The target was a phosphatase from the DPANN group.

Target sequence: MITGLQNILDTELEKMIEYIKGDLFDAETDALAHGCNTIGKMNAGIAKEFKKRFPEMYEDYKARCRKGLFLPGKGYIFKNYKKPHIINLGTQCDEGASIYYVEKSLGWLYDSYKEIGLKDVAIPKIASGLGGLEWPDVEKVLKDYFYNSDLLIQVREKD

Starting minibinder sequence: TQELLEDFIKFLKENVGEDAEAEMETDDEGNVFLFVVYEKPGNGVVEYKIGLKVPPDASDEDVKEDLIEFLEALAEDLKSEKLYEYLKFLRQ

Predicted starting complex, target first:
């Protein structure tokens, strides 16, 4: 009985991070999150698609960066009144992504998701590729925060 | 369309309460952006910002539909009777 209950609980906790092959923007999660620099540019990689699809978010992001209000290691949510909310994670500085800033910005999400009311969030492979970090290092941070959380993280990668 | 947006932002600034701030900005291309920065009631401080882009060539009908959706989202988060009342007025 006790062993069976623990196996059920462990199984549920192991499912709080899902890997889905598919376009991030097809996700029907409460929010999409992505890694950002703090210089106000979304001109490369998946950031370019965020800029195109969510111009209100991009205009706000530029203003925050220009005013020094969005800094590496921080995070915030932009409420997209139509669909979905956008979470900007300050994973990069001028020179690129930093595992320290990945950890701090994901920590903000971990501390905040219950108050925001999020049940799930879809993310790309944050900070890897053009960001210059190795995905296994980023993935470890993600698992350290969310493996046992009540927030379902969908990591999406196109085929 | 400009007069509608100016009336709307004035209403927002007067009615979103102490925990929110409404702003209107225009970019170099003539797009008007409406923003409200706010915190939801609760035991933590999480800053939200909701925005709406209105292109310079947007029709009044499209703008009104977008304003209704914008206000619905905001009113739900702020739990504001004034915003709910204005929403009912807009839907007439």
């Amino acid at each position: 009985m006790i062993t069976g209950l623990q196996n059920i609980l462990d199984t549920e906790l192991e499912k709080m991070i899902e890997y889905i092959k598919g376009d991030l923007f097809d996700a029907e999660t409460d929010a999409l999150a992505h890694g950002c620099n703090t210089i106000g540019k979304m001109n490369a990689g998946i950031a370019k698609e965020f800029k195109k699809r969510f111009p209100e978010m991009y205009e706000d992001y530029k203003a925050r960066c220009r005013k020094g209000l969005f800094l590496p290691g921080k995070g915030y949510i932009f409420k997209n009144y139509k669909k979905p909310h956008i979470i900007n994670l300050g994973t990069q500085c001028d020179e690129g992504a930093s595992i320290y800033y990945v950890e701090k910005s994901l920590g903000w999400l971990y501390d905040s998701y219950k108050e925001i009311g999020l049940k799930d969030v879809a993310i790309p492979k944050i900070a890897s590729g053009l960001g210059g970090l190795e995905w296994p290092d980023v993935e470890k941070v993600l698992k350290d925060y969310f493996y046992n959380s009540d927030l379902l993280i969908q990591v999406r990668e196109k085929d | 369309t400009q007069e509608l947006l100016e009336d709307f932002i004035k209403f927002l600034k007067e009615n979103v309460g102490e925990d929110a701030e409404a702003e209107m900005e225009t970019d170099d291309e003539g797009n008007v952006f409406l923003f409200v920065v706010y915190e939801k009631p609760g035991n933590g401080v999480v800053e939200y910002k909701i925005g709406l882009k209105v292109p310079p060539d947007a029709s009044d009908e499209d703008v009104k539909e977008d304003l209704i959706e914008f206000l619905e989202a905001l009113a739900e988060d702020l739990k504001s009777e004034k915003l709910y009342e204005y929403l009912k007025f807009l839907r007439q």

Every structure and outcome described here was computed, and none was measured.

Round 1 tested K49F, which was computed to be strongly unfavorable. K49, on the binder's third strand, had formed a salt bridge with target D60, rested against F78 and paired its backbone with K79. With phenylalanine, no reliable binding pose emerged. A rigid ring cannot offer a polar partner to the target's aspartate, and it may also have been too bulky here.

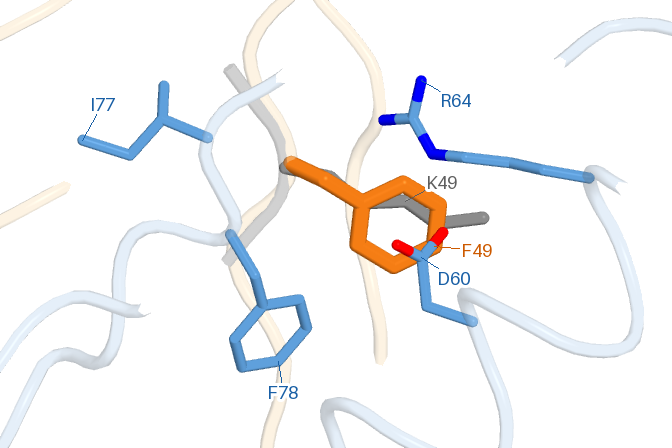
Binder substitution K49F near target D60, R64, I77 and F78, with the old side chain in gray, the new one in orange and target residues in blue. In every panel, a dashed line is a polar contact in that particular model; the text follows the consensus of the predictions, so the two can differ.

Round 2 combined Y48G and A73Q, and predicted binding was sharply reduced. Y48, on the third strand, had lain against target I77 and I116, while A73, on the second helix, had met target Y81. The variant could not be placed on the target with confidence. Glycine removes a hydrophobic surface and glutamine needs more room than alanine, so either change could have been responsible.

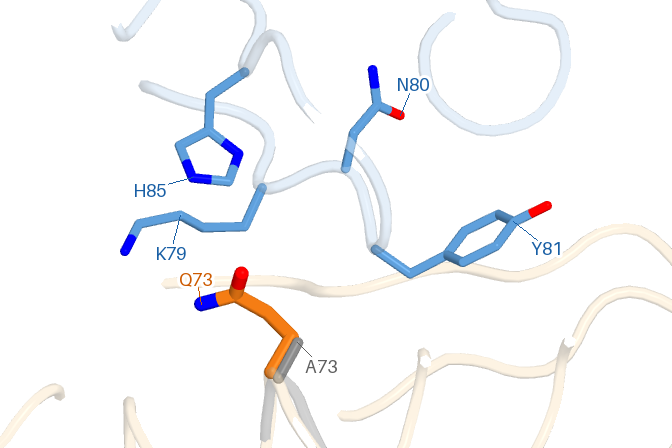
Binder substitution A73Q with target K79, N80, Y81 and H85.

In round 3, Y48T alone ranked worse than the starting design. The tyrosine's contacts with target I77 and I116 gave way to an uncertain pose. Threonine generally suits a strand, but it was probably too short to cover these hydrophobic side chains as the ring had.

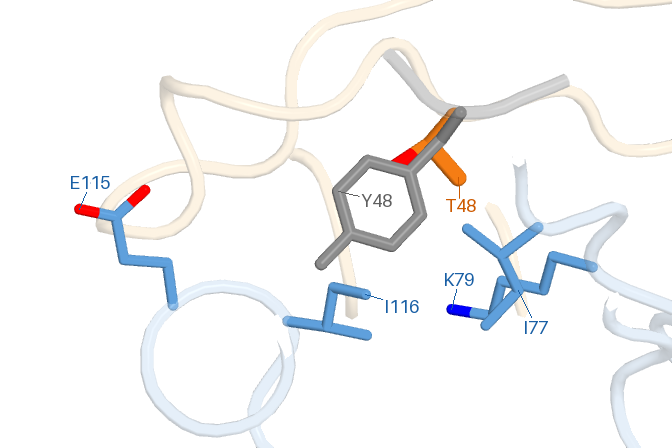
Binder substitution Y48T with target I77, K79, E115 and I116.

Round 4 introduced D66L, and predicted binding improved. D66, on the second helix, had made a salt bridge with target K82, whereas leucine had no lasting target contact. Elsewhere, binder V46 gained packing against target E115. The salt bridge was evidently dispensable. Leucine favors a helix more than aspartate does, which may have helped, but the contacts did not clearly explain the gain. D66L was kept.

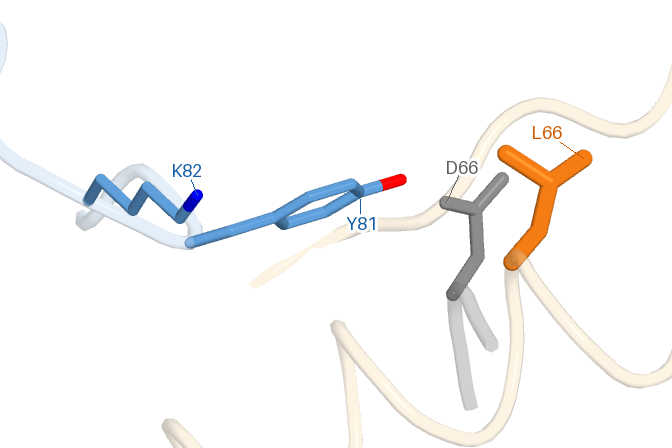
Binder substitution D66L with target Y81 and K82.

In round 5, Y48M with L52I ranked far worse than the best design so far. Both positions lie on the third strand, where Y48 now rested on target I77 and K79, and L52 on target Y81. No dependable pose remained. Although both replacements were hydrophobic, methionine lacks the flat ring and isoleucine branches closer to the backbone. Shape may therefore have mattered, though the two effects could not be separated.

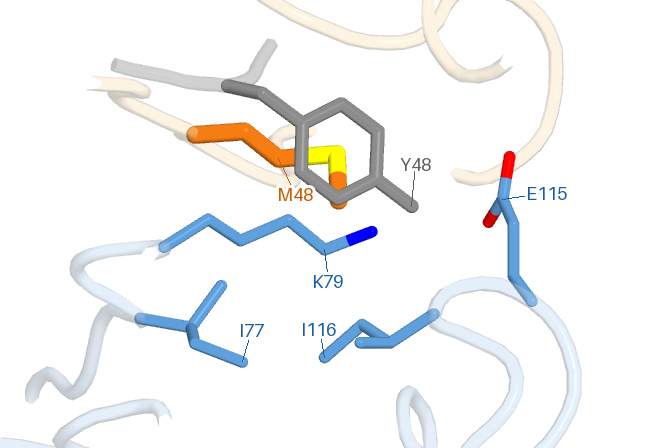
Binder substitution Y48M with target I77, K79, E115 and I116.

G51A, in round 6, was expected to hurt binding greatly. This third-strand glycine had only grazed target E56, F78, K79 and Y81, yet adding a methyl group left the complex unresolved. The binder's backbone probably passed too close to the target here to leave room for a side chain.

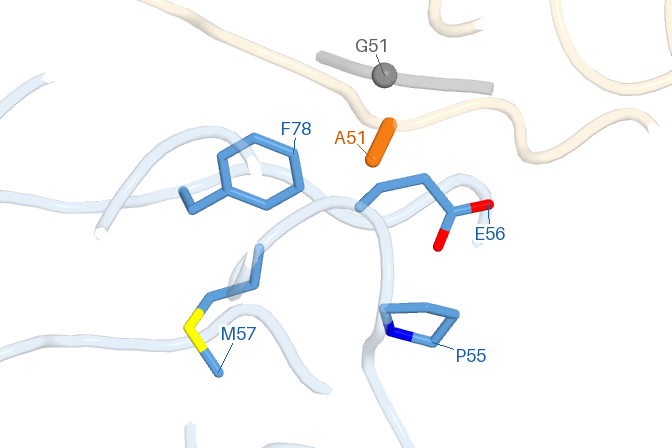
Binder substitution G51A, laid onto the earlier design's pose, with target P55, E56, M57 and F78.

Round 7 tried L67F, which was computed to be highly unfavorable. L67, on the second helix, had no persistent contact with the target, but the variant still lacked a credible pose. Interface contacts did not account for this. The larger ring may have disturbed the binder's own packing.

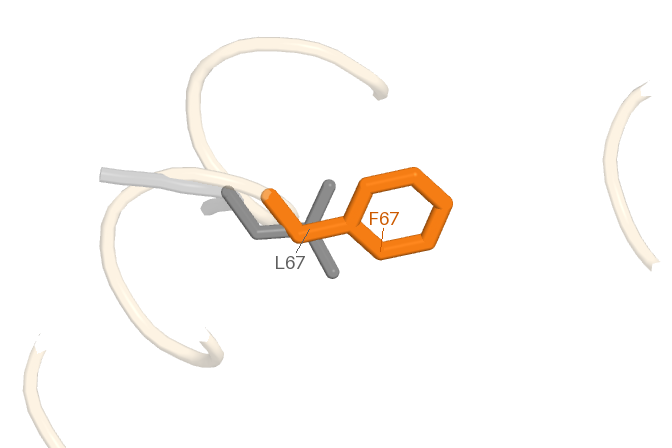
Binder substitution L67F, with no target residue near enough to be drawn.

With E47G in round 8, predicted binding was reduced. E47, in the loop before the third strand, had bridged to target R64 in the starting design but held no stable contact in the best design so far. The glycine variant's placement was uncertain. No lost contact explained this, though extra flexibility or the missing negative charge might have contributed.

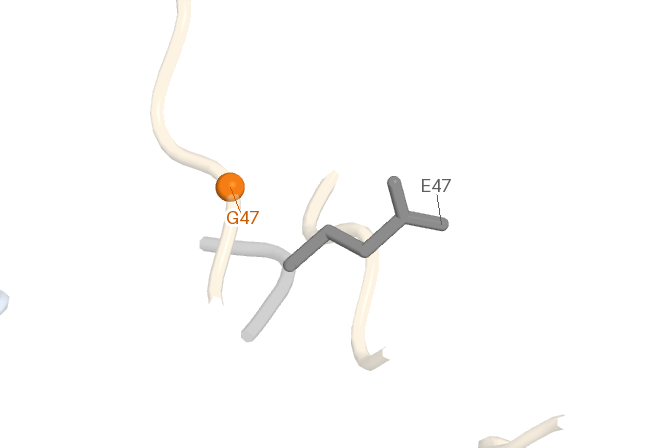
Binder substitution E47G, with no target residue within drawing range.

Round 9 tested G51S, and it ranked much worse. Glycine's light contact with target E56, F78, K79 and Y81 was again replaced by an unreliable pose. A small polar group fared as poorly as alanine's methyl, supporting the inference that this position had no space to spare.

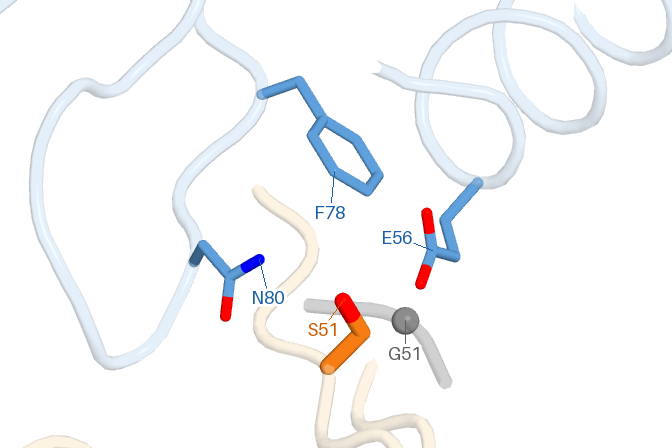
Binder substitution G51S with target E56, F78 and N80.

In round 10, K49S was computed to be strongly favorable. The lysine had packed against target D60, formed a salt bridge with it and paired its backbone with K79. Serine hydrogen-bonded to both D60 and R64 of the target, touched F78, and made backbone hydrogen bonds with I77 as well as K79. Binder E21 and E23 gained salt bridges to target K67, and binder F33 reached P55. In exchange, binder F35 left F78, and binder K53 lost its contact with P55 and its backbone hydrogen bond to E56.

A short polar side chain probably let the binder's strand settle more fully against the target's while still satisfying D60. That reading also fit the poor result with bulky phenylalanine. K49S was carried forward.

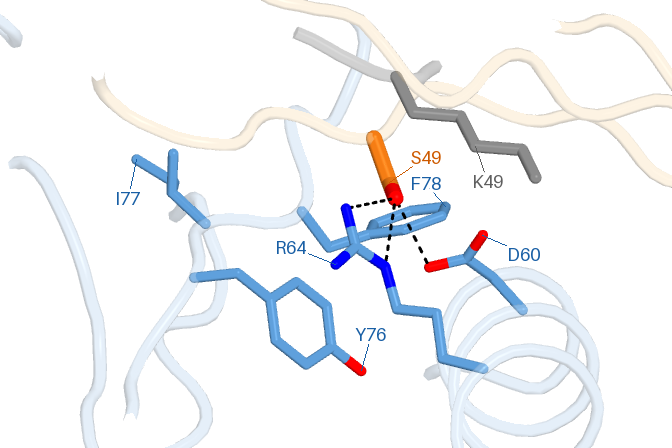
Binder substitution K49S with target D60, R64, Y76, I77 and F78.

Round 11 made the substitution E69K, which ranked better. Glutamate and lysine both lay against target Y81 from the second helix. Binder A73 regained contact with that ring, while binder Y48 lost contact with target I116. Lysine's long aliphatic stem and positive charge can both suit an aromatic ring, although the contacts did not establish this as the cause. E69K joined the best design so far.

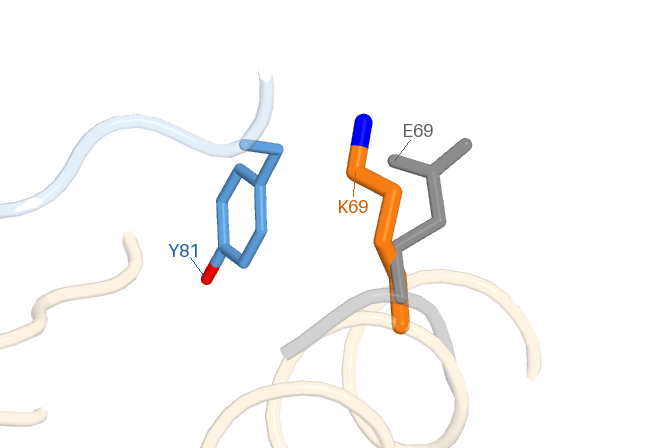
Binder substitution E69K with target Y81.

Round 12 paired F35L with K40L, and together they were expected to help. On the second strand, F35 had covered target E59, D60 and A63, and the smaller leucine retained the first two. In the following loop, K40 had sat near the like charge of target K79, while L40 made no regular target contact. Binder V45 gained a backbone hydrogen bond to target E115, binder S49 packed against Y76, and binder K53 recovered its bond to E56. Relief of charge repulsion and an easier fit against the target's helix were both plausible, and neither substitution could be credited alone. Both were retained.

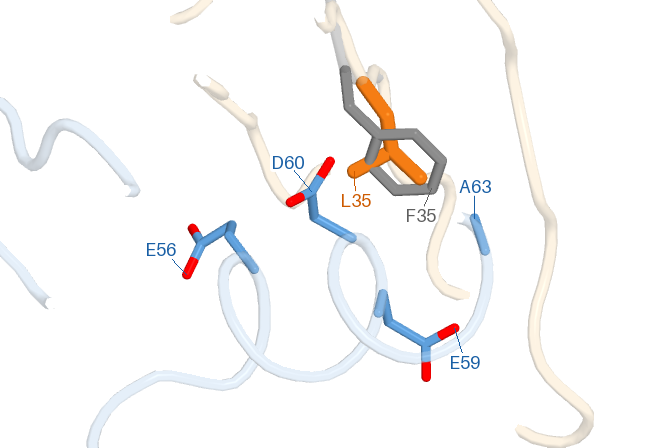
Binder substitution F35L with target E56, E59, D60 and A63.

In round 13, S49T reduced predicted binding. Threonine kept the hydrogen bonds to target D60 and R64, the backbone pairing and the contact with F78, but it packed against D60 in place of Y76. Binder F70 reached target Y81. However, the salt bridges from binder E21 to target K67 and from binder E23 to target R66 disappeared, as did binder L35's contact with E59. The extra methyl may have nudged the binder away from the target's helix, consistent with a tight site that preferred serine.

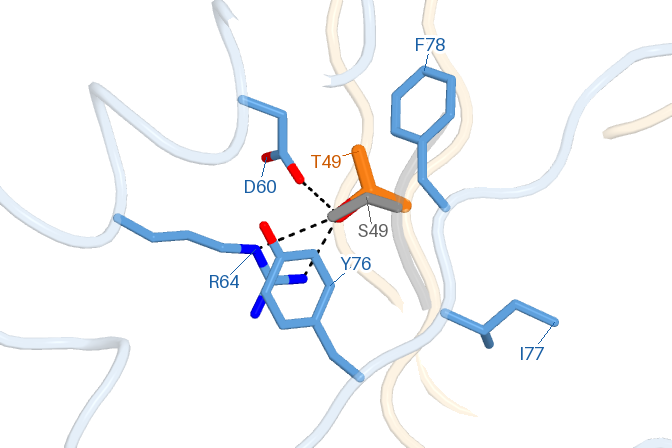
Binder substitution S49T with target D60, R64, Y76, I77 and F78.

I50M, in round 14, left predicted binding essentially unchanged. The third-strand isoleucine had packed on target Y81, whereas methionine only brushed F78 and K79, and binder K53 lost its backbone hydrogen bond to target E56. These losses carried no clear cost, suggesting some tolerance at position 50. Isoleucine stayed.

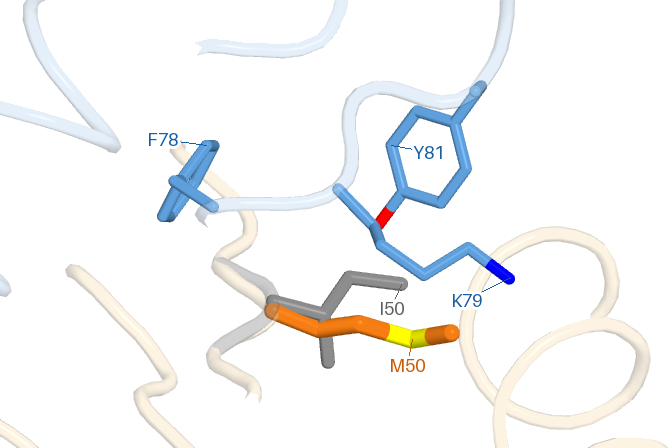
Binder substitution I50M with target F78, K79 and Y81.

Round 15 combined Y38W and K69I, a pair computed to be unfavorable. At position 38 on the second strand, either ring made only glancing contact with target K79, and isoleucine at 69 still met target Y81. Binder Y48 and F70 gained contacts with target I116 and Y81, respectively, but binder L35 lost E59 and binder V45 lost its bond to E115. Added hydrophobic contact thus did not guarantee a better design, though which substitution caused the decline remained unknown.

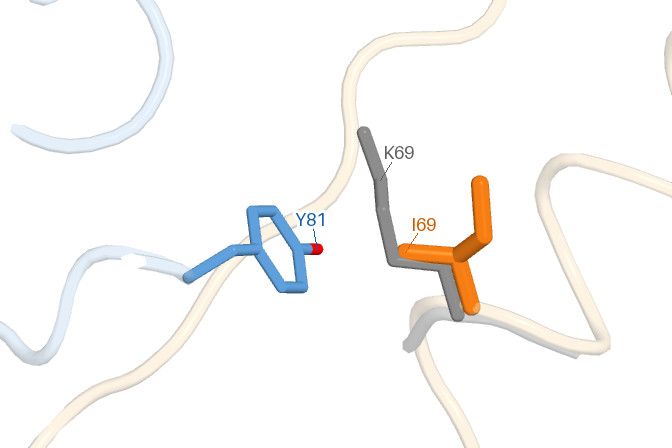
Binder substitution K69I with target Y81.

In round 16, E23Q ranked about the same as the best design so far. The first-strand glutamate had made salt bridges with target R66 and K67, and glutamine made a hydrogen bond to K67 instead. A neutral polar partner seemed sufficient, perhaps because binder E21 and E25 supplied negative charge nearby. The substitution was not adopted.

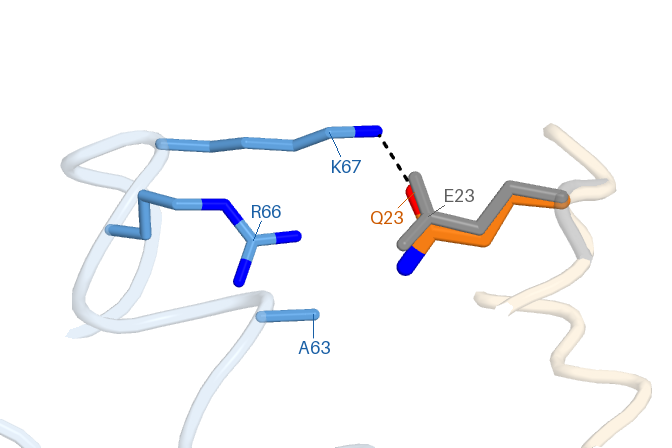
Binder substitution E23Q with target A63, R66 and K67.

Round 17 tested E47F, which was expected to hurt. By now, this loop glutamate formed a salt bridge with target R64 and paired its backbone with I77. Phenylalanine preserved only the backbone pairing. Binder E23 also lost its bridge to target R66, and binder V45 its bond to E115. Since glycine had ranked worse too, an acidic side chain near the target's arginine was probably useful.

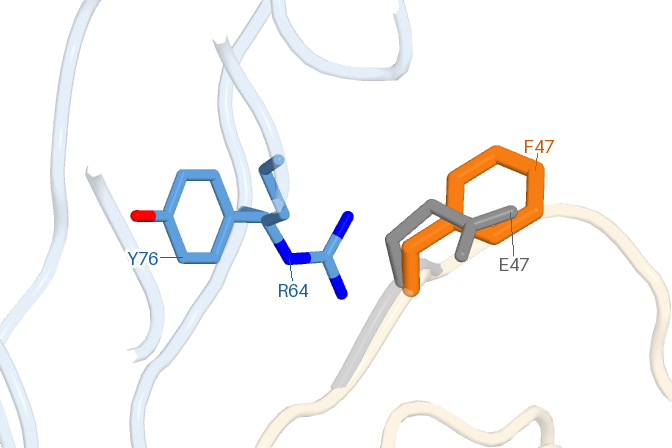
Binder substitution E47F with target R64 and Y76.

The best design overall came from round 12 and carried F35L, K40L, K49S, D66L and E69K. It ranked far better than the starting design, and its interface was predicted with confidence.

Final minibinder sequence: TQELLEDFIKFLKENVGEDAEAEMETDDEGNVFLLVVYELPGNGVVEYSIGLKVPPDASDEDVKELLIKFLEALAEDLKSEKLYEYLKFLRQ

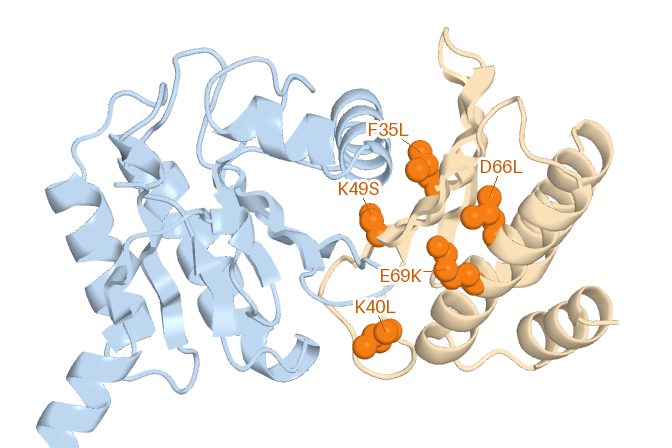
The final complex, with the target in pale blue, the binder in pale orange and side chains that differ from the start as orange spheres.

Overall, the predictions favored a binder whose backbone paired with the target at I77 and K79, through binder positions 47 and 49. Along this stretch they preferred glutamate at 47 facing target R64, tyrosine at 48 over target I77 and K79, a small serine at 49 bonding to target D60 and R64, and glycine at 51.

Around that center, the best model placed hydrophobic binder residues F33 and L35 against the target helix from P55 to D60, and binder V46 against target S112, E115 and I116. Binder I50, K69 and A73 surrounded target Y81, and binder D77 bridged to target K79. Acidic binder residues at 21, 23 and 25 faced target R66 and K67, with glutamine tolerated at 23.

The predictions argued against adding a side chain at binder position 51, using anything larger than serine at 49, removing the ring at 48 or the acid at 47, and enlarging L67 to phenylalanine. Close fit along the paired strands appeared to matter more than keeping every salt bridge.